The target is a MerR-like DNA binding protein from Bacillota, possibly just one domain of it: MSKHITNYKPEDFAGLLNVSVKTLQRWDRDKILIAKRTPTDRRYYTYDQYLEFKGVTNDSNTKNNSC

The starting binder is a nanobody, numbered sequentially along its chain: QVQLVESGGGLVQAGGSLRLSCAVSGRTLNLRYMGWFRQAPGKEREFVAGIFRTRGGKYVADSAKGRFTISRDNAKNSVYLQMDSLKPEDTALYYCAAIDFGEGSYGGLFKPEEYWGQGTQVTVSS

The two are predicted to dock like this:
């Protein structure tokens, strides 16, 4: 197992994004962030999904160098 | 105060096209997700299309695939929905949504904020 491959339970992933589990469930229903499913139909999330929300943007334009 | 303002709605005949715009006013933001939702009278709100900034991903609901195209202008924090081959079933109030994750390196503490517009009406006549 590598440090770059991490699957998260909903409660753990919610903590990483600083949102509630209810928010994650709503985002899944609304196709904002679609949860992955185990064969037993349990939600999980991936490190790549974390990067979509917390990763550094390459093309961000800074105004006044304060951003 | 961040505000999302939709425009571009209206009345159009079946088979026609409309282009919706969602402009963000307020402070400069890094909106990682922007999307469109719709709600017809007596129905639940449903997802239409969404677009992520960081990985460029687009996601379109099955009901709109091949007909609707989402795009964004990151410099203006604007999102667009090109709607082609419109059907009477597409009649709804269309809402813009966005999630702000902020900018900066404040030790990892970050609380995402969701913003929703008031909606723009799209009516497709037979």
């Amino acid at each position: 197992m590598s440090k770059h491959i991490t699957n998260y339970k909903p409660e753990d992933f919610a903590g990483l994004l600083n949102v509630s589990v209810k928010t994650l469930q709503r985002w899944d229903r609304d196709k904002i962030l679609i949860a992955k499913r185990t064969p037993t139909d349990r939600r999980y999330y991936t490190y790549d999904q974390y990067l979509e929300f917390k990763g550094v943007t390459n093309d961000s334009n800074t105004k006044n160098n304060s951003c | 105060q961040v505000q999302l303002v939709e425009s571009g709605g209206g009345l159009v005949q079946a088979g026609g096209s409309l282009r919706l715009s969602c402009a963000v006013s307020g402070r400069t933001l890094n909106l990682r997700y922007m999307g469109w939702f719709r709600q017809a009278p007596g129905k639940e709100r449903e997802f239409v299309a969404g677009i992520f900034r960081t990985r460029g991903g687009k996601y379109v609901a099955d009901s709109a695939k091949g007909r609707f195209t989402i795009s964004r202008d990151n410099a203006k924090n604007s999102v667009y929905l090109q709607m082609d081959s419109l059907k009477p079933e597409d009649t709804a109030l269309y809402y813009c949504a966005a999630i702000d994750f902020g900018e900066g390196s404040y030790g990892g503490l970050f609380k995402p904020e969701e913003y929703w517009g008031q909606g723009t009406q799209v009516t497709v006549s037979s």

All structures and binding effects here are inferred from computer predictions, not measured.

Are R55→G and K111→V together neutral for binding? No, they are predicted to be detrimental. These mutations remove positive charges from the binder's CDR2 and CDR3 loops. Neither the starting design, our baseline, nor the variant docks convincingly, so contacts cannot explain the loss.

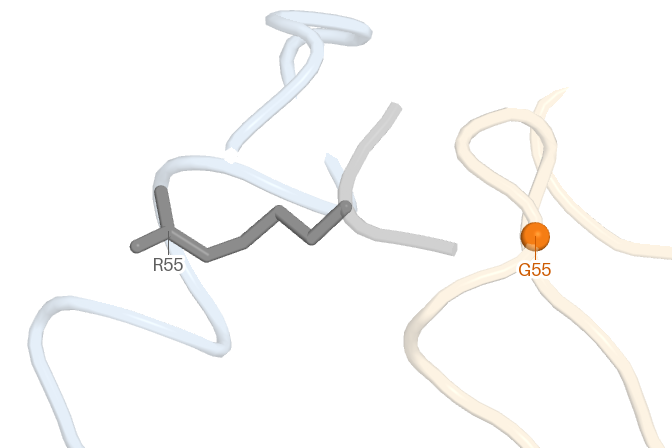
R55→G, with the old binder overlaid on the new pose; close-ups show old side chains in gray, new ones in orange and target residues in blue, though none is near enough here. These views use one predicted model apiece and draw its polar contacts as dashes; the text follows the consensus of the predictions, so the two can differ.

Say we engineer Y59→L into CDR2, with G104→Y and E114→H in CDR3: gain, loss or no real change? A predicted loss. Again there is no reliable pose to interpret, and the starting design stays the baseline.

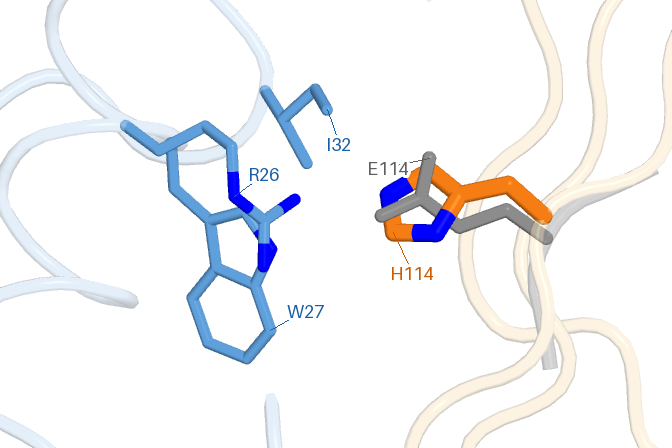
E114→H near target R26, W27 and I32, with the old binder overlaid on the new pose.

Would a variant with F110→N and K111→V bind better or worse than the baseline? About the same, by prediction. Trading an aromatic ring and a charge in CDR3 for smaller side chains leaves the docking uncertain, and neither mutation is kept.

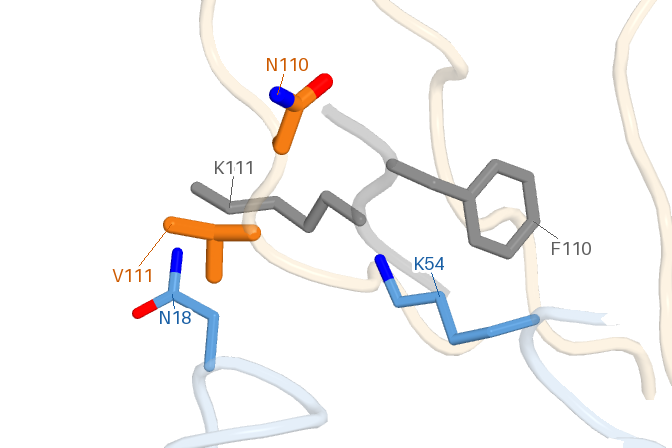
F110→N and K111→V beside target N18 and K54.

How do Y33→W and T54→V affect affinity? Predicted affinity increases greatly, and a credible pose appears. The binder's W33, in CDR1, rests against target I32, while V54, in CDR2, lies against target E52. Tryptophan offers a broader nonpolar face than tyrosine, and valine swaps threonine's hydroxyl for a methyl, so better hydrophobic packing is a plausible reason. Either or both could be responsible, and the pair enters the baseline.

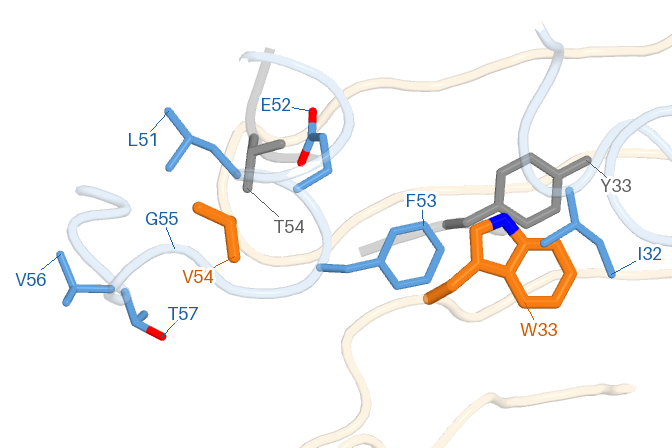
Y33→W and T54→V with target I32 and the stretch from L51 to T57.

Do F101→E and L109→G, both in CDR3, hurt or help? Neither, in the model. The binder's F101 lies among target L17, W27, F53 and K54, whereas glutamate only grazes the last two. Position 109 also loses a backbone hydrogen bond to target N18. A new contact between binder F52 and target L33 may compensate, but the contacts do not fully explain this tolerance. The baseline stands.

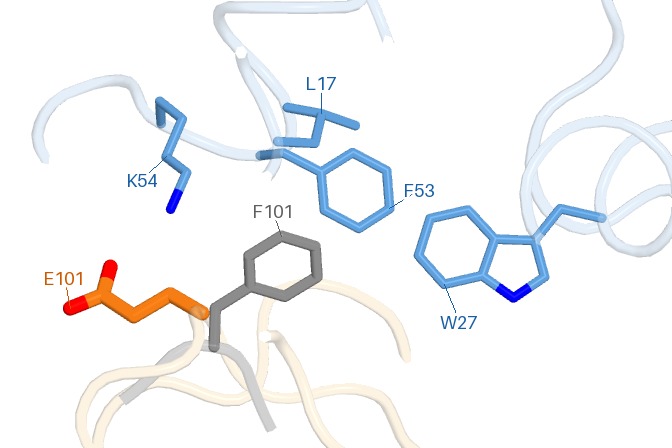
F101→E with target L17, W27, F53 and K54.

Is the combination of Y59→S, F110→L and E114→L neutral? No, it is computed to be detrimental. Serine gives up the tyrosine's packing on target K31 and I34. Leucine at 114 reaches target I32, but cannot replace the glutamate's salt bridge to target R26 or its hydrogen bond to W27. L110 still bonds to target N18 and some packing is gained elsewhere, yet the losses apparently weigh more. All three are dropped.

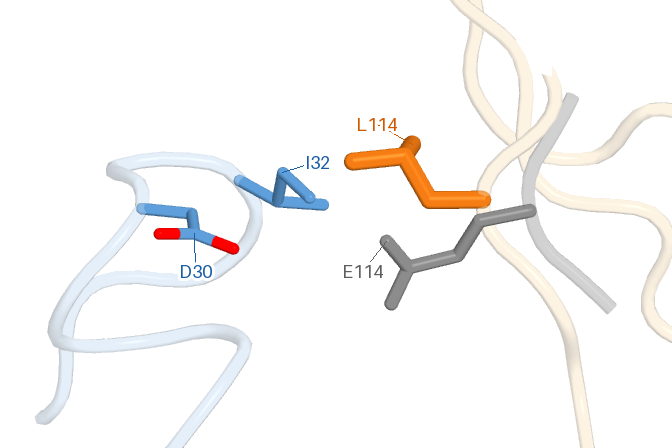
E114→L near target D30 and I32, with the old binder overlaid on the new pose.

Suppose we introduce Y59→L and E103→Y: does binding gain, lose or hold steady? It is predicted to gain. The binder's L59 packs against target K31 and I34, as the tyrosine did. Position 103, in CDR3, makes no lasting contact before or after, and framework residue F47 loses its contact with target D30. The contacts leave the improvement unexplained, but both mutations carry forward.

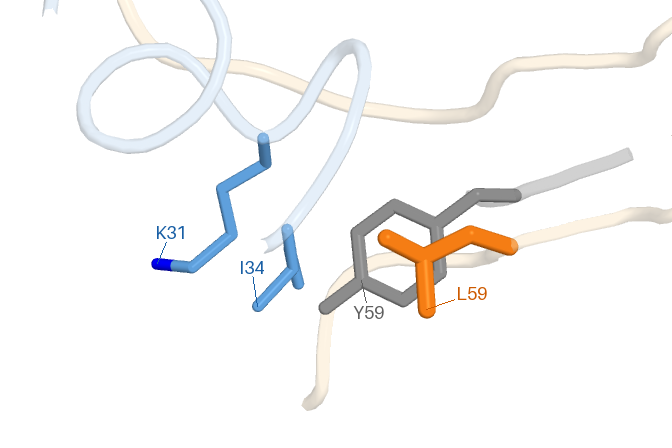
Y59→L beside target K31 and I34.

Would R55→S, K111→R and P112→Y make the binder better or worse? Better, the prediction says. In CDR3, the binder's P112 touches target N18 and V19; tyrosine keeps V19, reaches W27 and hydrogen-bonds to R26, a good use for a ring with a polar tip. In CDR2, S55 gives up the arginine's packing on target L51 and E52, but retains the backbone hydrogen bond to E52 and adds a second bond.

R111 has no stable contact, and binder F110 trades its hydrogen bond to target N18 for packing on K54. The new interactions at 55 and 112 are the likeliest contributors, and all three mutations join the baseline.

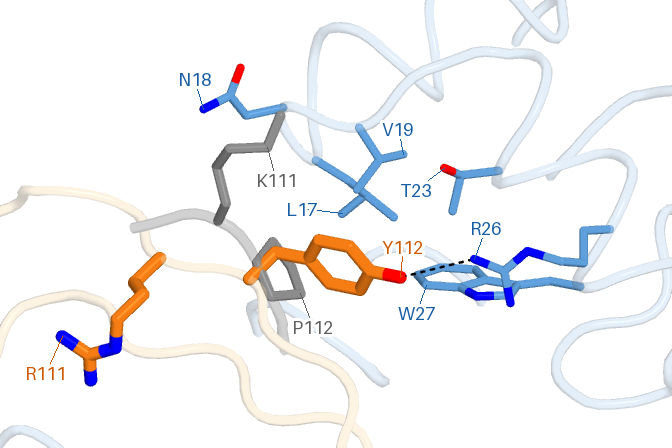
P112→Y and K111→R with target L17, N18, V19, T23, R26 and W27.

What do F52→W and I99→L do to affinity? They have no discernible predicted effect. At binder position 52, in CDR2, either ring sits against target L33, E52 and F53. At 99, in CDR3, either aliphatic side chain meets target W27. Similar chemistry keeps the same partners, and the baseline is unchanged.

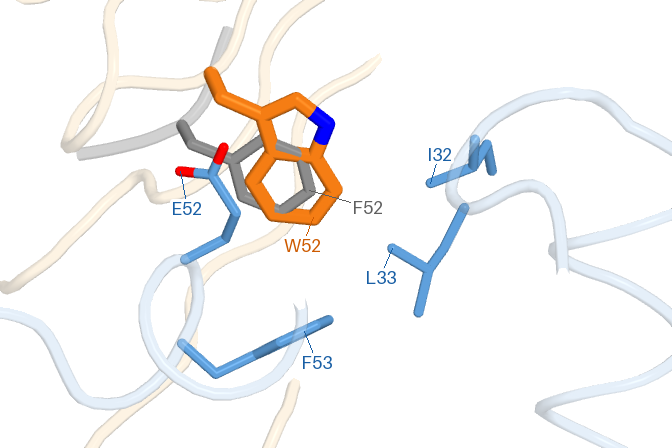
F52→W with target I32, L33, E52 and F53.

Does pairing F110→Y with E113→S help or hurt? It is expected to hurt. The binder's F110 packs against target L17, N18 and K54, but here the tyrosine only brushes N18. Position 113, also in CDR3, has no lasting contact in either form. Lost packing may be the cost, though the serine could be affecting the loop's shape. Neither is kept.

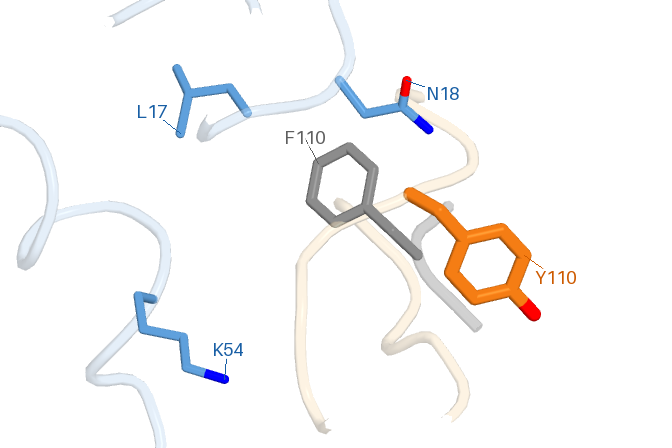
F110→Y with target L17, N18 and K54.

Are I99→L and E114→P a neutral pair? No, they are predicted to be severely detrimental, and the binder no longer docks reliably. Since L99 was tolerated alongside W52, suspicion falls on the proline. It removes the carboxylate that pairs with target R26 and hydrogen-bonds to W27, and its ring may also distort the CDR3 backbone. The baseline stays.

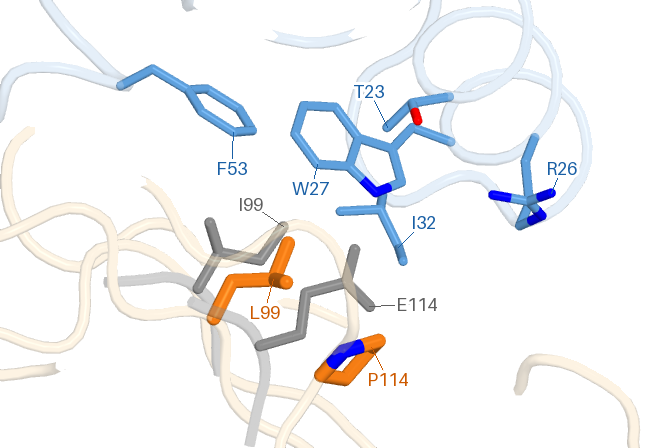
I99→L and E114→P with target T23, R26, W27, I32 and F53.

Say we put S105→H and Y112→V into CDR3: gain, loss or little change? Little predicted change. The binder's V112 still packs on target V19 and W27 but cannot hydrogen-bond to R26, while binder F110 regains its backbone bond to target N18. Position 105 has no steady partner either way. The tyrosine's hydroxyl thus looks dispensable here, provided the packing remains. The baseline keeps S105 and Y112.

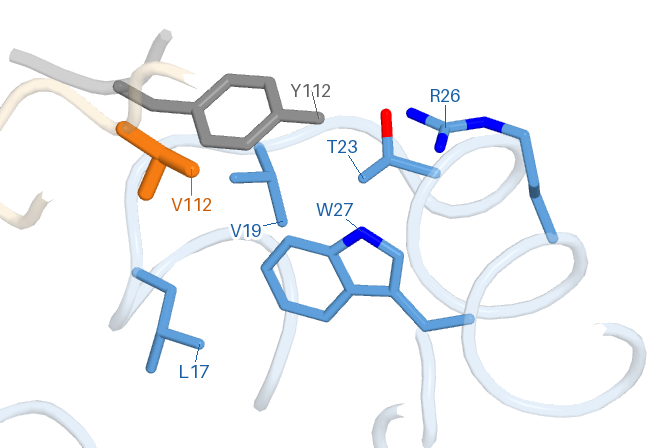
Y112→V with target L17, V19, T23, R26 and W27.

Would the variant with F52→W, F101→Y and F110→Y bind better or worse? Better, according to the model. The binder's Y101 loses contact with target W27, but still packs on L17, F53 and K54 and adds a hydrogen bond to the backbone of L17. Y110 gives up packing on target L17 and N18, stays against K54 and makes a backbone hydrogen bond to N18. W52 keeps the phenylalanine's partners.

W52 appeared earlier in a neutral trial and Y110 in an unfavorable one, which makes Y101 a tempting explanation, though the three may work together. All enter the baseline.

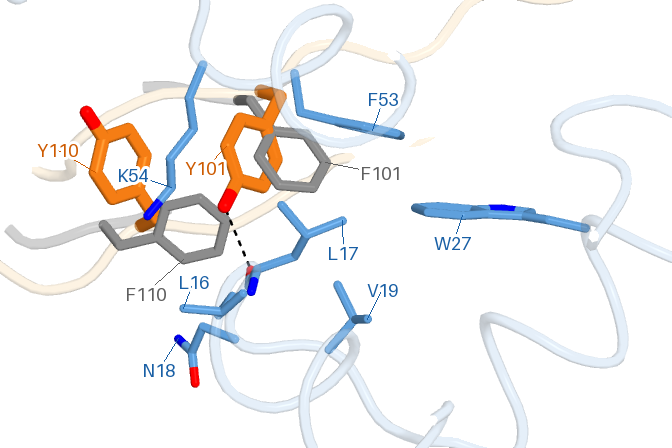
F101→Y and F110→Y with target L16 to V19, W27, F53 and K54.

How does affinity respond to W52→Y and Y101→R? Predicted affinity decreases. The binder's Y52 gains a hydrogen bond to the backbone of target I32 but loses L33. R101 forfeits both the bond to target L17 and the ring's packing, only skimming F53, K54 and G55. A positive charge may sit poorly near target K54, which would fit glutamate's milder result earlier, but neither was tested alone. The baseline holds.

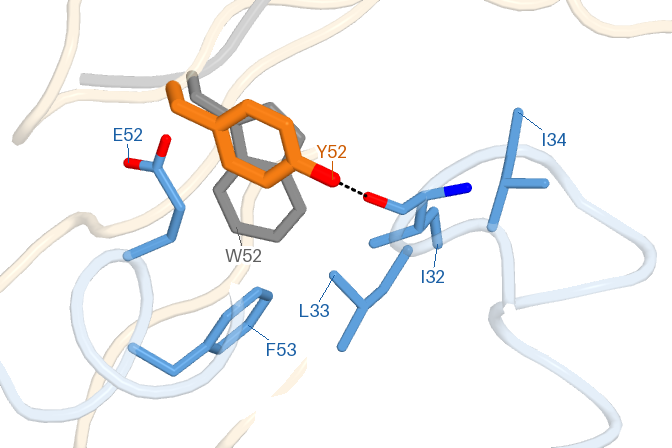
W52→Y with target I32, L33, I34, E52 and F53.

Do L29→S in CDR1, with D100→A and L109→K in CDR3, hurt or help? They hurt, by prediction. Binder positions 29 and 100 have no steady contact, and 109 just grazes target N18 before and after. Yet the pose shifts: binder R32 loses its hydrogen bond to the backbone of target G55, and binder R53 loses its packing on target T57 and salt bridge to D59. The mutated residues may support the loops that make those contacts, and they revert.

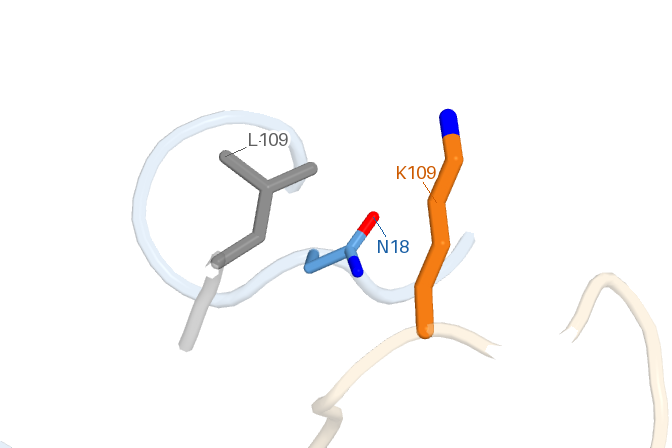
L109→K near target N18, with the old binder overlaid on the new pose.

Are G57→A and L59→Y, both in CDR2, neutral for binding? Yes, they are predicted to be neutral. The added methyl at binder position 57 only brushes target E52. L59 by now touches target K31 and I34 lightly, and tyrosine settles against I34 alone. These small differences bring no clear benefit, so neither is adopted.

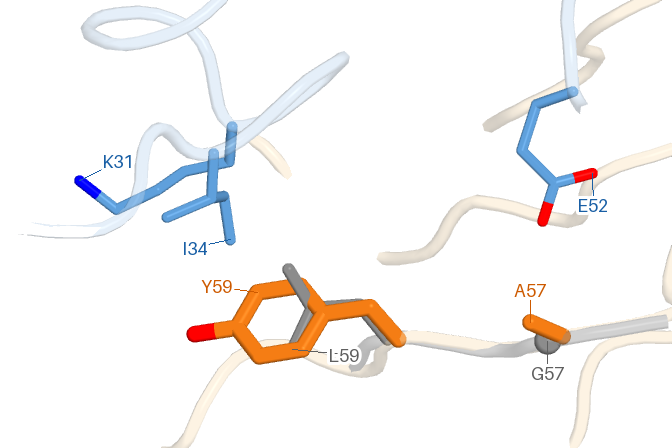
G57→A and L59→Y with target K31, I34 and E52.

The best design overall carries Y33→W, F52→W, T54→V, R55→S, Y59→L, F101→Y, E103→Y, F110→Y, K111→R and P112→Y. It has a confidently modelled interface and is predicted to bind far better than the start: QVQLVESGGGLVQAGGSLRLSCAVSGRTLNLRWMGWFRQAPGKEREFVAGIWRVSGGKLVADSAKGRFTISRDNAKNSVYLQMDSLKPEDTALYYCAAIDYGYGSYGGLYRYEEYWGQGTQVTVSS

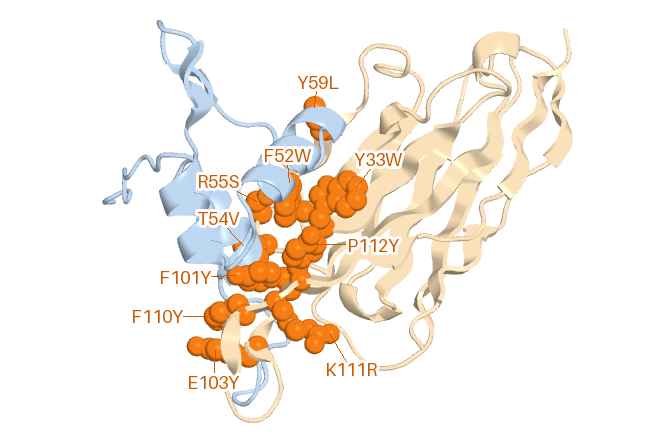
The final complex, with the target pale blue, the binder pale orange and the mutated side chains as orange spheres.

The predictions favor a binder that covers this target's exposed nonpolar side chains. Binder W33, I99 and framework F37 gather around target I32, and binder V54 lies against target E52. Aromatic rings suit binder position 52, against target L33 and F53, and positions 101 and 110, beside target K54. Position 112 accepts tyrosine or valine against target V19 and W27.

Polar partners complete the modelled interface. Binder E114 pairs with target R26 and bonds to W27, while binder R45 and R53 pair with target D30 and D59. Binder S55 hydrogen-bonds to target E52, binder R32 to the target backbone at E52, F53 and G55, and binder Y101 to that of L17.

Above all, the predictions favor keeping glutamate at binder position 114, since every variant replacing it fared worse, though always with other mutations. They also caution against combining arginine at 101 with tyrosine at 52, and against assuming that loop residues with little target contact are free to change.